Designing a nanobody against ribosomal protein bL21

The target is bacterial large ribosomal subunit protein bL21: MYAIIKTGGKQYCVEEGKQITIEKLPIAENGEVAFDQVLMVSGDTVKIGQPFVEGAKVTAKVLEHGKDKKIRIFKYKAKSNYRRRQGHRQPFTKVQIEKIEG

The starting binder is a nanobody: QVQLVETGGGLVQPGGSLRLSCTASGFKSDYYEDHWVRQAPGKGLEWLSGIGGDDKPPFYADSVKGRFTISRDNAKNTLYLQMNSLQPDDTAVYFCAKLAYETEYGVKFYWGQGTQVTVSS

The predicted pose of the binder on its target:
């Protein structure tokens, strides 16, 4: 049994009891989150949303937040000025999927 | 770039049969589920059948179980739906859909353009 959820503009495949890493959520560690934008629930039967499966939700516990990599921004004043790529850390949230309802 | 093209739709009499094909290009080996879905005139999407990993059996909606058979030829990147004992209520646009991984847990559905099936005497 799995579900497809949409959060942070992205879609994820989730299963009860599994951990996933998603776009950062504004929820504290050990906090609970419910995802109600459920595109599909695949169990004994398959339910496909239009766009969302009515009455479906996925609950999860926030395990941690982090960033893949801290990228420092450099400024160069030298005459060989090279246009500098700006980068930033890719924030993420790791959650444990508790229950798929739908 | 993934493209899905359905073929095999058309007009058929009640009790007749059709075989739909869905040919994928750009499909990668990390795609793990294929589906057939239909939309009857004025109605929402109805899931019909799915086929997943190598050893998983196909699965079906109760409304089509025993009449429709999903299969896949990975060498040809082609998904099939054999539809038997067709009735007027099977009239719809039929879509294939592929569920693909984009990242470790990130996924995306890819949809075909649809093919019209009309069951009428």
């Amino acid at each position: 049994m799995y579900a497809i959820i949409k959060t942070g503009g992205k879609q994820y495949c989730v299963e009860e009891g599994k951990q996933i890493t998603i776009e950062k959520l504004p929820i504290a560690e050990n906090g609970e989150v419910a995802f109600d934008q459920v595109l599909m629930v695949s169990g004994d039967t398959v339910k496909i949303g239009q766009p969302f499966v009515e009455g479906a939700k996925v609950t999860a516990k926030v395990l941690e937040h982090g960033k893949d990599k801290k990228i420092r921004i450099f400024k160069y004043k030298a005459k060989s000025n090279y246009r500098r790529r700006q980068g930033h850390r890719q924030p993420f949230t790791k959650v444990q999927i508790e229950k798929i309802e739908g | 770039q993934v493209q899905l093209v359905e073929t095999g739709g058309g007009l058929v009499q009640p009790g007749g049969s059709l075989r739909l094909s869905c040919t994928a290009s750009g499909f990668k080996s990390d795609y793990y589920e294929d589906h057939w879905v239909r939309q009857a005139p004025g109605k929402g999407l109805e899931w019909l059948s799915g086929i997943g990993g190598d050893d998983k059996p196909p699965f079906y909606a109760d409304s089509v179980k025993g009449r429709f058979t999903i299969s896949r030829d990975n060498a040809k990147n082609t998904l099939y739906l054999q539809m038997n004992s067709l009735q007027p209520d099977d009239t719809a646009v039929y879509f294939c859909a592929k569920l693909a991984y984009e990242t470790e847990y990130g996924v995306k559905f890819y949809w075909g353009q649809g093919t019209q099936v009309t069951v009428s005497s």

Residues are numbered sequentially along each chain, not by an antibody scheme. Every structure and outcome here is a computed prediction, and none is measured.

The site is mostly strands. The binder's third variable loop, CDR3, pairs its backbone with target Gln11 and Cys13 and covers target Ile4, Ile20 and Met40. Binder Leu45, Trp47 and Phe59 meet the target's stretch from Val46 to Gln50, while binder Glu33 hydrogen-bonds to target Tyr2. Each round mutates the parent sequence, meaning the best design so far.

1. What does glutamate in place of Gly106 do in CDR3? Predicted affinity rises sharply, and this becomes the parent sequence. Glycine only grazes the target, whereas glutamate rests against target Lys10 and Tyr12. Binder Tyr105 also gains contact with target Tyr12 and moves its hydrogen bond from the backbone of target Gln19 to that of Thr21. A side chain at 106 probably adds packing and steadies the loop.

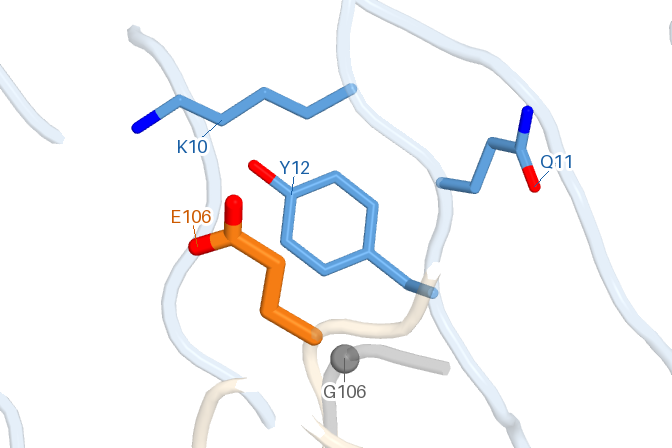
Glutamate (orange) in place of Gly106 (gray), with target Lys10, Gln11 and Tyr12 in blue. Only one of the repeated predictions is pictured each time, with dashes for its possible hydrogen bonds; the discussion ignores those that don't recur across predictions.

2. Next door, how does histidine in place of Val107 fare? It ranks far worse and is dropped. Valine nestles against target Ile4, Gln11 and Tyr12 and pairs backbones with Gln11. With histidine, no reliable binding arrangement emerges, perhaps because the larger, more polar ring does not fit.

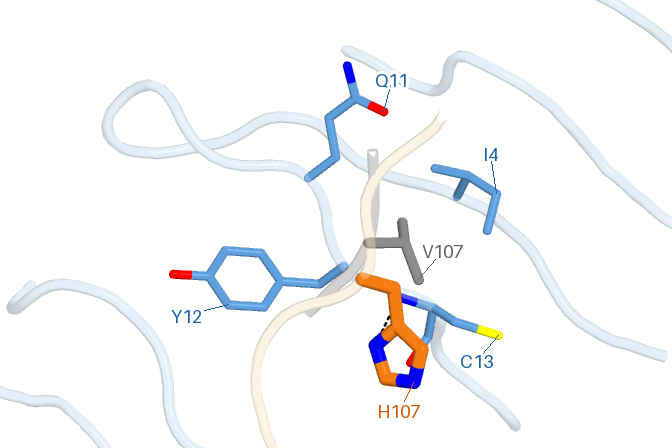
Histidine in place of Val107, with target Ile4, Gln11, Tyr12 and Cys13.

3. What about glutamate in place of Phe109, also in CDR3? Predicted affinity falls steeply, so phenylalanine stays. Its ring lies on target Met40 and Ile48, and its backbone bonds to target Gln11. Glutamate merely skims the area and the binder shifts, suggesting that this greasy patch accepts a charge poorly.

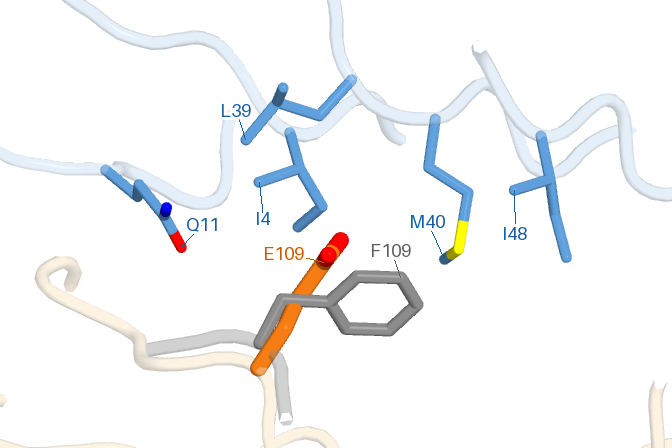
Glutamate in place of Phe109, with target Gln11, Met40 and Ile48.

4. Does glutamine in place of Lys108 matter? The variant ranks better and is carried forward. Both CDR3 residues only brush target Gln11, so the contacts do not explain the gain.

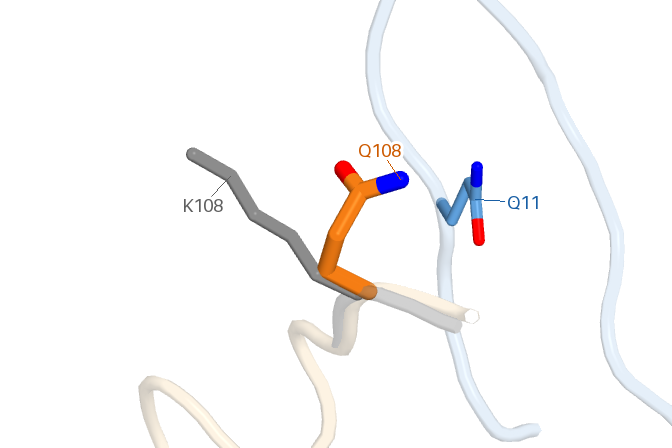
Glutamine in place of Lys108, with target Gln11.

5. What follows from glutamate in place of Tyr31 in CDR1, together with glutamine in place of Glu104 in CDR3? The pair ranks worse and is set aside. Neither position touches the target consistently, before or after. Binder Tyr105 loses contact with target Tyr12, but neither mutation can be singled out.

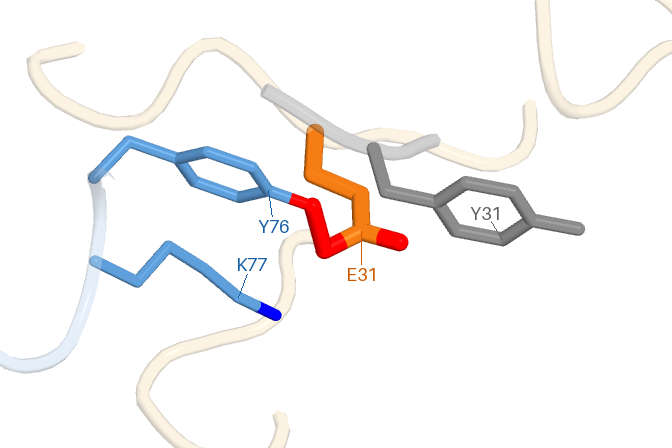
Glutamate in place of Tyr31, with target Tyr76 and Lys77.

6. How does leucine in place of Phe109 compare? Predicted affinity is about level, and the parent sequence stands. Leucine keeps the backbone bond to target Gln11 but gives up packing on Ile4 and Met40. Elsewhere, binder Leu99 reaches target Tyr2 and binder Trp47 leaves target Ile48. A smaller hydrophobic side chain seems sufficient.

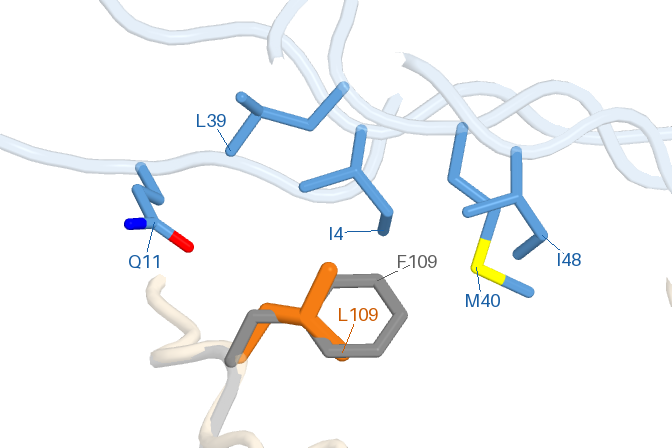
Leucine in place of Phe109, with target Ile4, Gln11 and Met40.

7. What happens with tyrosine in place of His35 in CDR1 and valine in place of Thr103 in CDR3? The design ranks far worse, and neither mutation is kept. His35 lightly touches target Tyr2 and Met40, and Thr103 has no lasting contact, yet the variant cannot be placed with confidence. This round cannot separate their effects.

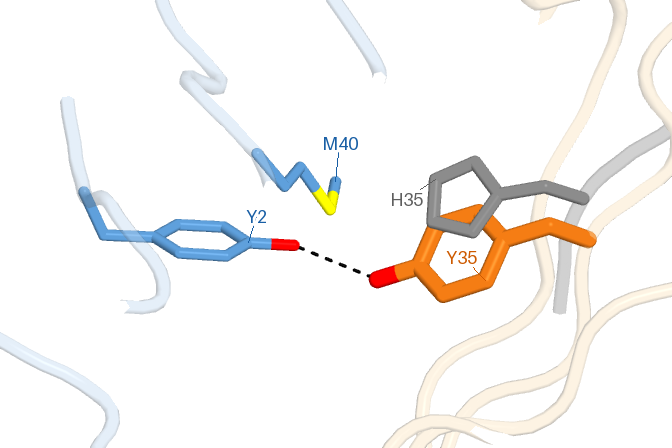
Tyrosine in place of His35, with target Tyr2 and Met40.

8. What does arginine in place of Glu33 bring to CDR1? Predicted affinity falls, so glutamate remains. Arginine leans on target Tyr2 but lacks glutamate's hydrogen bond to it. The tyrosine hydroxyl may prefer an acceptor as its partner.

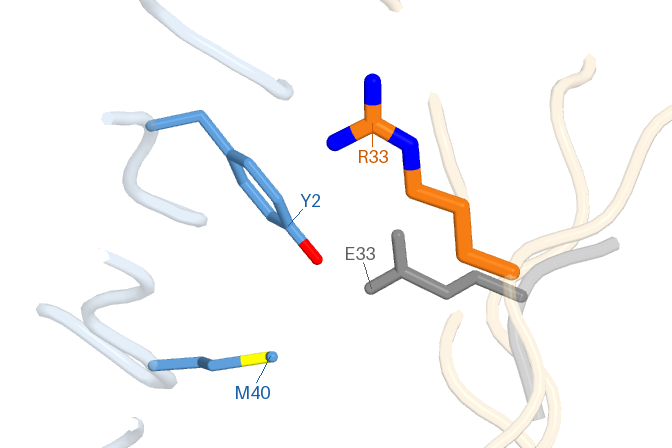
Arginine in place of Glu33, with target Tyr2 and Met40.

9. And arginine in place of Glu106? It ranks about the same and is not adopted. In the parent sequence, glutamate forms a salt bridge with target Lys10. Arginine puts a like charge there but packs against target Lys10 and Tyr12, so packing may count for more than charge.

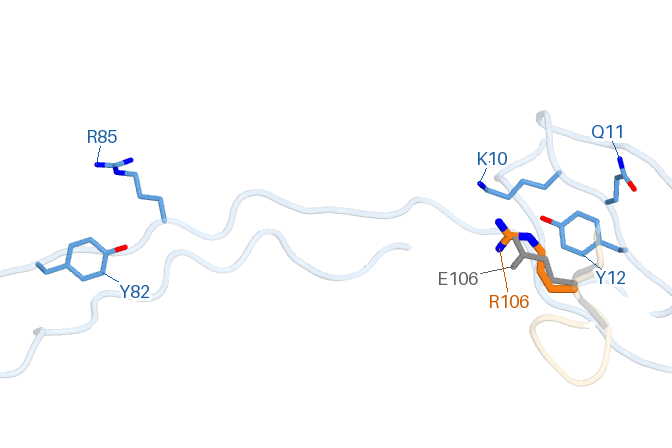
Arginine in place of Glu106, with target Lys10, Gln11 and Tyr12.

10. How does valine in place of His35 turn out? Predicted affinity falls a long way, and histidine is retained. As in round 7, the complex has no dependable arrangement. Histidine's faint contacts with target Tyr2 and Met40 hardly explain this, so it may instead support the nanobody's own binding surface.

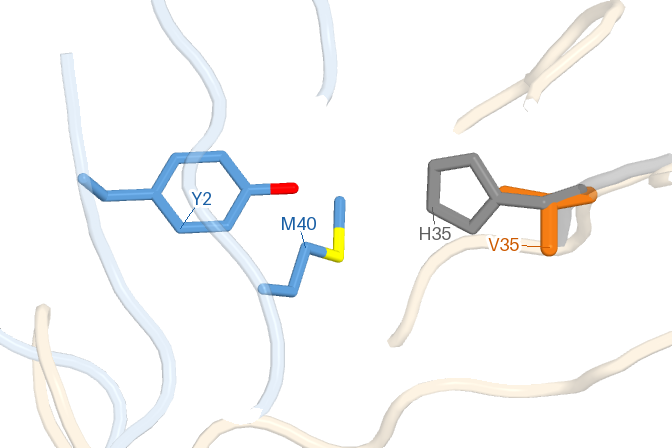
Valine in place of His35, overlaid on the parent sequence's pose, with target Tyr2 and Met40.

11. What is the effect of glycine in place of Asp30? The ranking is essentially unchanged, and the parent sequence carries on. Neither residue at this CDR1 position holds a contact with the target, which fits the neutral result.

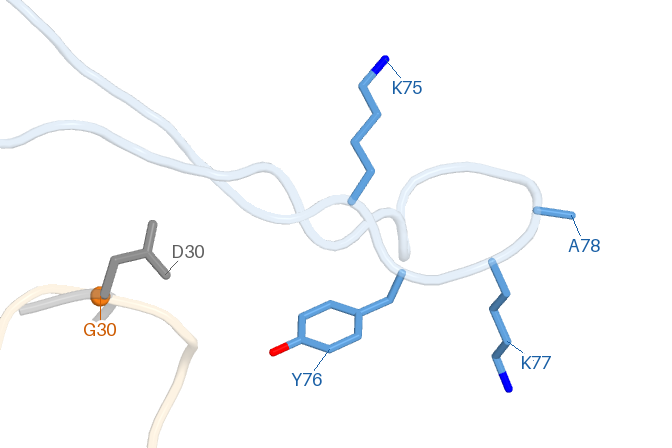
Glycine in place of Asp30, with target Lys75 through Ala78.

12. What about alanine in place of Thr103? It ranks far worse and is discarded. Neither residue engages the target steadily, but binder Tyr101 loses target Cys13, and binder Tyr105 loses both its packing on target Tyr12 and its bond to target Thr21. Threonine plausibly holds CDR3 in shape.

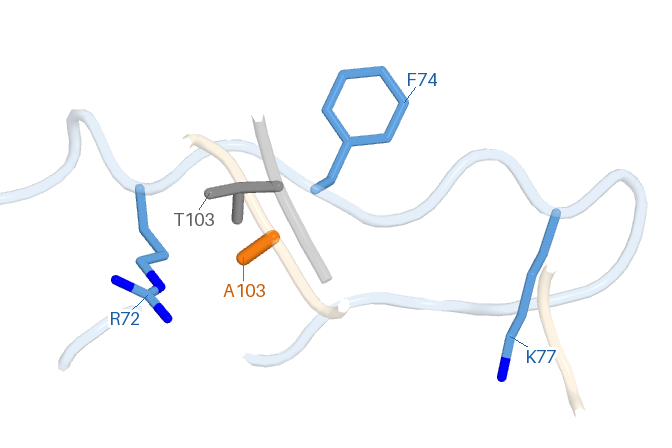
Alanine in place of Thr103, with target Arg72, Phe74 and Lys77.

13. What comes of arginine in place of Gly52 in CDR2, plus valine in place of Glu106? Predicted affinity rises, and both enter the parent sequence. Where glycine has no stable contact, arginine hydrogen-bonds to target Ser42 and the backbone of Gly43. Valine trades the salt bridge with target Lys10 for packing on Tyr12. The binder also shifts, bringing its Trp47 onto target Thr45. Either mutation, or both, could supply the gain.

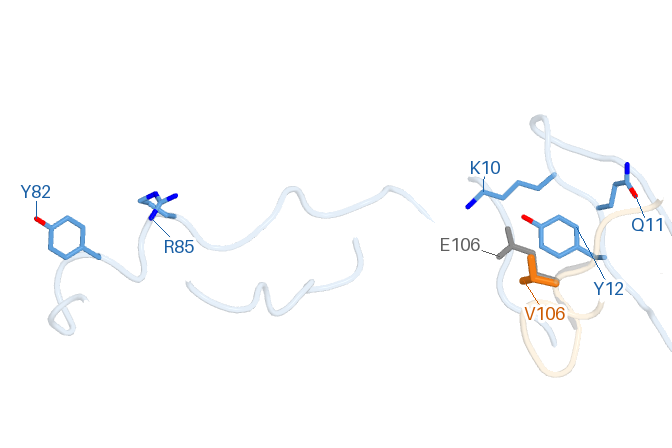
Valine in place of Glu106, with target Lys10, Gln11 and Tyr12.

14. How does CDR3 respond to glycine in place of Tyr105? The variant ranks worse, so tyrosine stays. Backbone pairing with target Cys13 survives, but packing on target Tyr12 and Ile20 and the bond to Thr21 disappear. A new contact between binder Leu99 and target Met40 apparently cannot compensate.

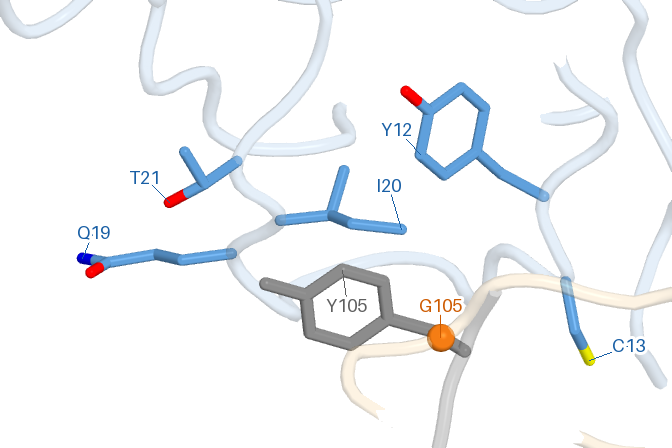
Glycine in place of Tyr105, with target Tyr12, Cys13, Ile20 and Thr21.

15. What does tyrosine in place of Phe109 change? Predicted affinity falls, and the mutation is left behind. The backbone still bonds to target Gln11, but the ring now meets target Leu39 instead of Met40. As with glutamate, added polarity seems unwelcome here.

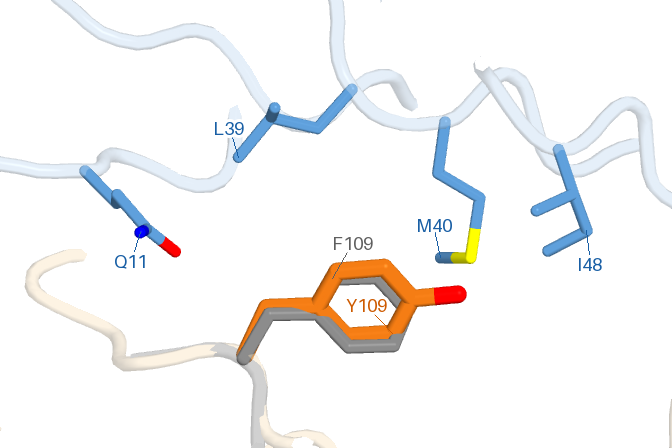
Tyrosine in place of Phe109, with target Gln11, Leu39 and Met40.

16. How do threonine in place of Leu99 and aspartate in place of Tyr105 fare together in CDR3? They rank far worse and are dropped. Threonine still touches target Ile4. Aspartate retains target Cys13 and Ile20 but loses Tyr12 and Thr21, and binder Phe109 comes off target Met40. Lost hydrophobic packing is a likely cause, though each mutation's share is unknown.

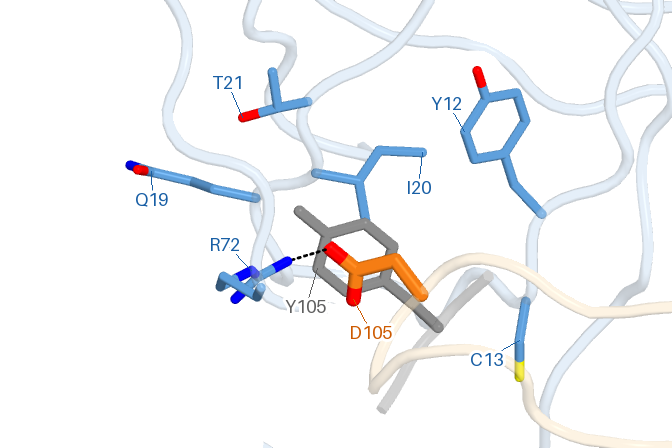
Aspartate in place of Tyr105, with target Tyr12, Cys13, Ile20 and Thr21.

17. Does leucine in place of Tyr101 make a difference? Predicted affinity falls sharply, leaving the parent sequence as it is. This CDR3 tyrosine sits against target Cys13, while leucine finds no consistent contact, possibly for lack of the ring's reach.

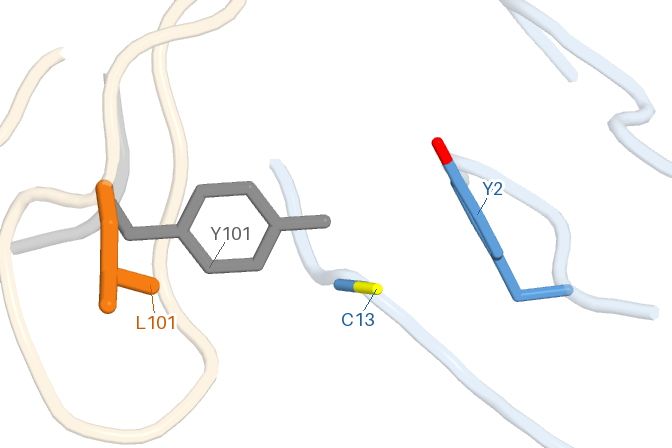
Leucine in place of Tyr101, with target Tyr2 and Cys13.

18. Where does valine in place of Tyr105 land? It roughly ties with the parent sequence, which is retained. Valine preserves packing on target Tyr12 and Ile20 and pairing with Cys13, losing only the bond to Thr21. That suggests the packing matters more than tyrosine's hydroxyl.

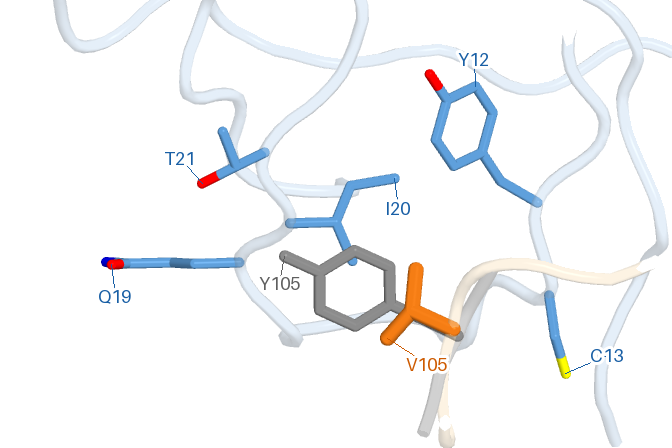
Valine in place of Tyr105, with target Tyr12, Cys13, Ile20 and Thr21.

19. What if threonine in place of Pro58, in CDR2, accompanies glycine in place of Tyr105? The pair ranks far worse and is not kept. Glycine again holds only the backbone bond to target Cys13. The drop exceeds that of round 14, hinting at an added cost from threonine, but contacts do not explain it, since neither residue at 58 steadily meets the target.

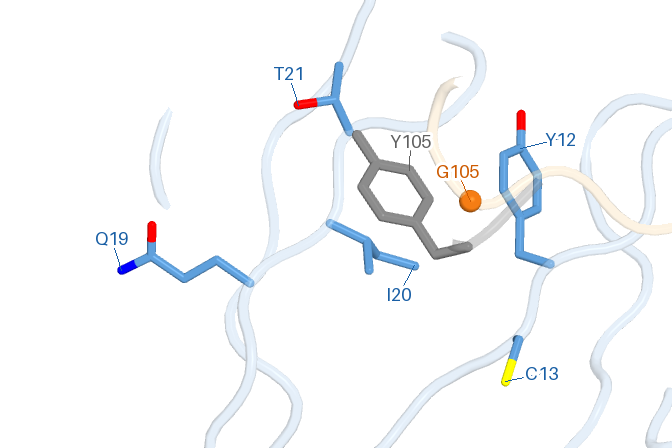
Glycine in place of Tyr105, with target Tyr12, Cys13, Gln19, Ile20 and Thr21.

The best design comes from round 13, carries Arg52, Val106 and Gln108, and ranks far better than the start, with a confidently predicted interface: QVQLVETGGGLVQPGGSLRLSCTASGFKSDYYEDHWVRQAPGKGLEWLSGIRGDDKPPFYADSVKGRFTISRDNAKNTLYLQMNSLQPDDTAVYFCAKLAYETEYVVQFYWGQGTQVTVSS

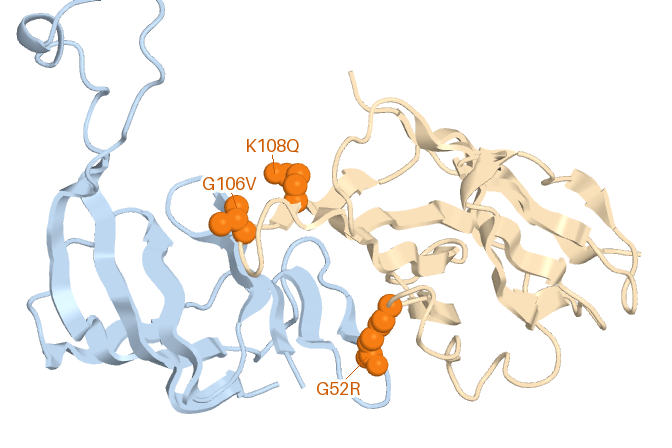
The final complex, with the target pale blue, the binder pale orange and side chains that differ from the start as orange spheres.

The predictions favor a binder whose CDR3 pairs its backbone with target Gln11 and Cys13 and packs closely around them. On the binder, that means valine at 107, tyrosine at 101, tyrosine or valine at 105, and nonpolar phenylalanine or leucine at 109. Position 106 benefits from a side chain but needs no particular charge, and glutamine outranks lysine at 108.

Beyond that loop, the favored design keeps Glu33 for target Tyr2 and sets Leu45, Trp47, Phe59 and Trp111 against the target's Thr45 to Gln50 stretch. Its Arg52 reaches target Ser42 and Gly43, though it is tested only alongside Val106. The predictions argue against histidine at binder position 107, polar groups at 109, glycine at 105 and arginine at 33. They also favor leaving binder His35 and Thr103 alone, however little those residues touch the target.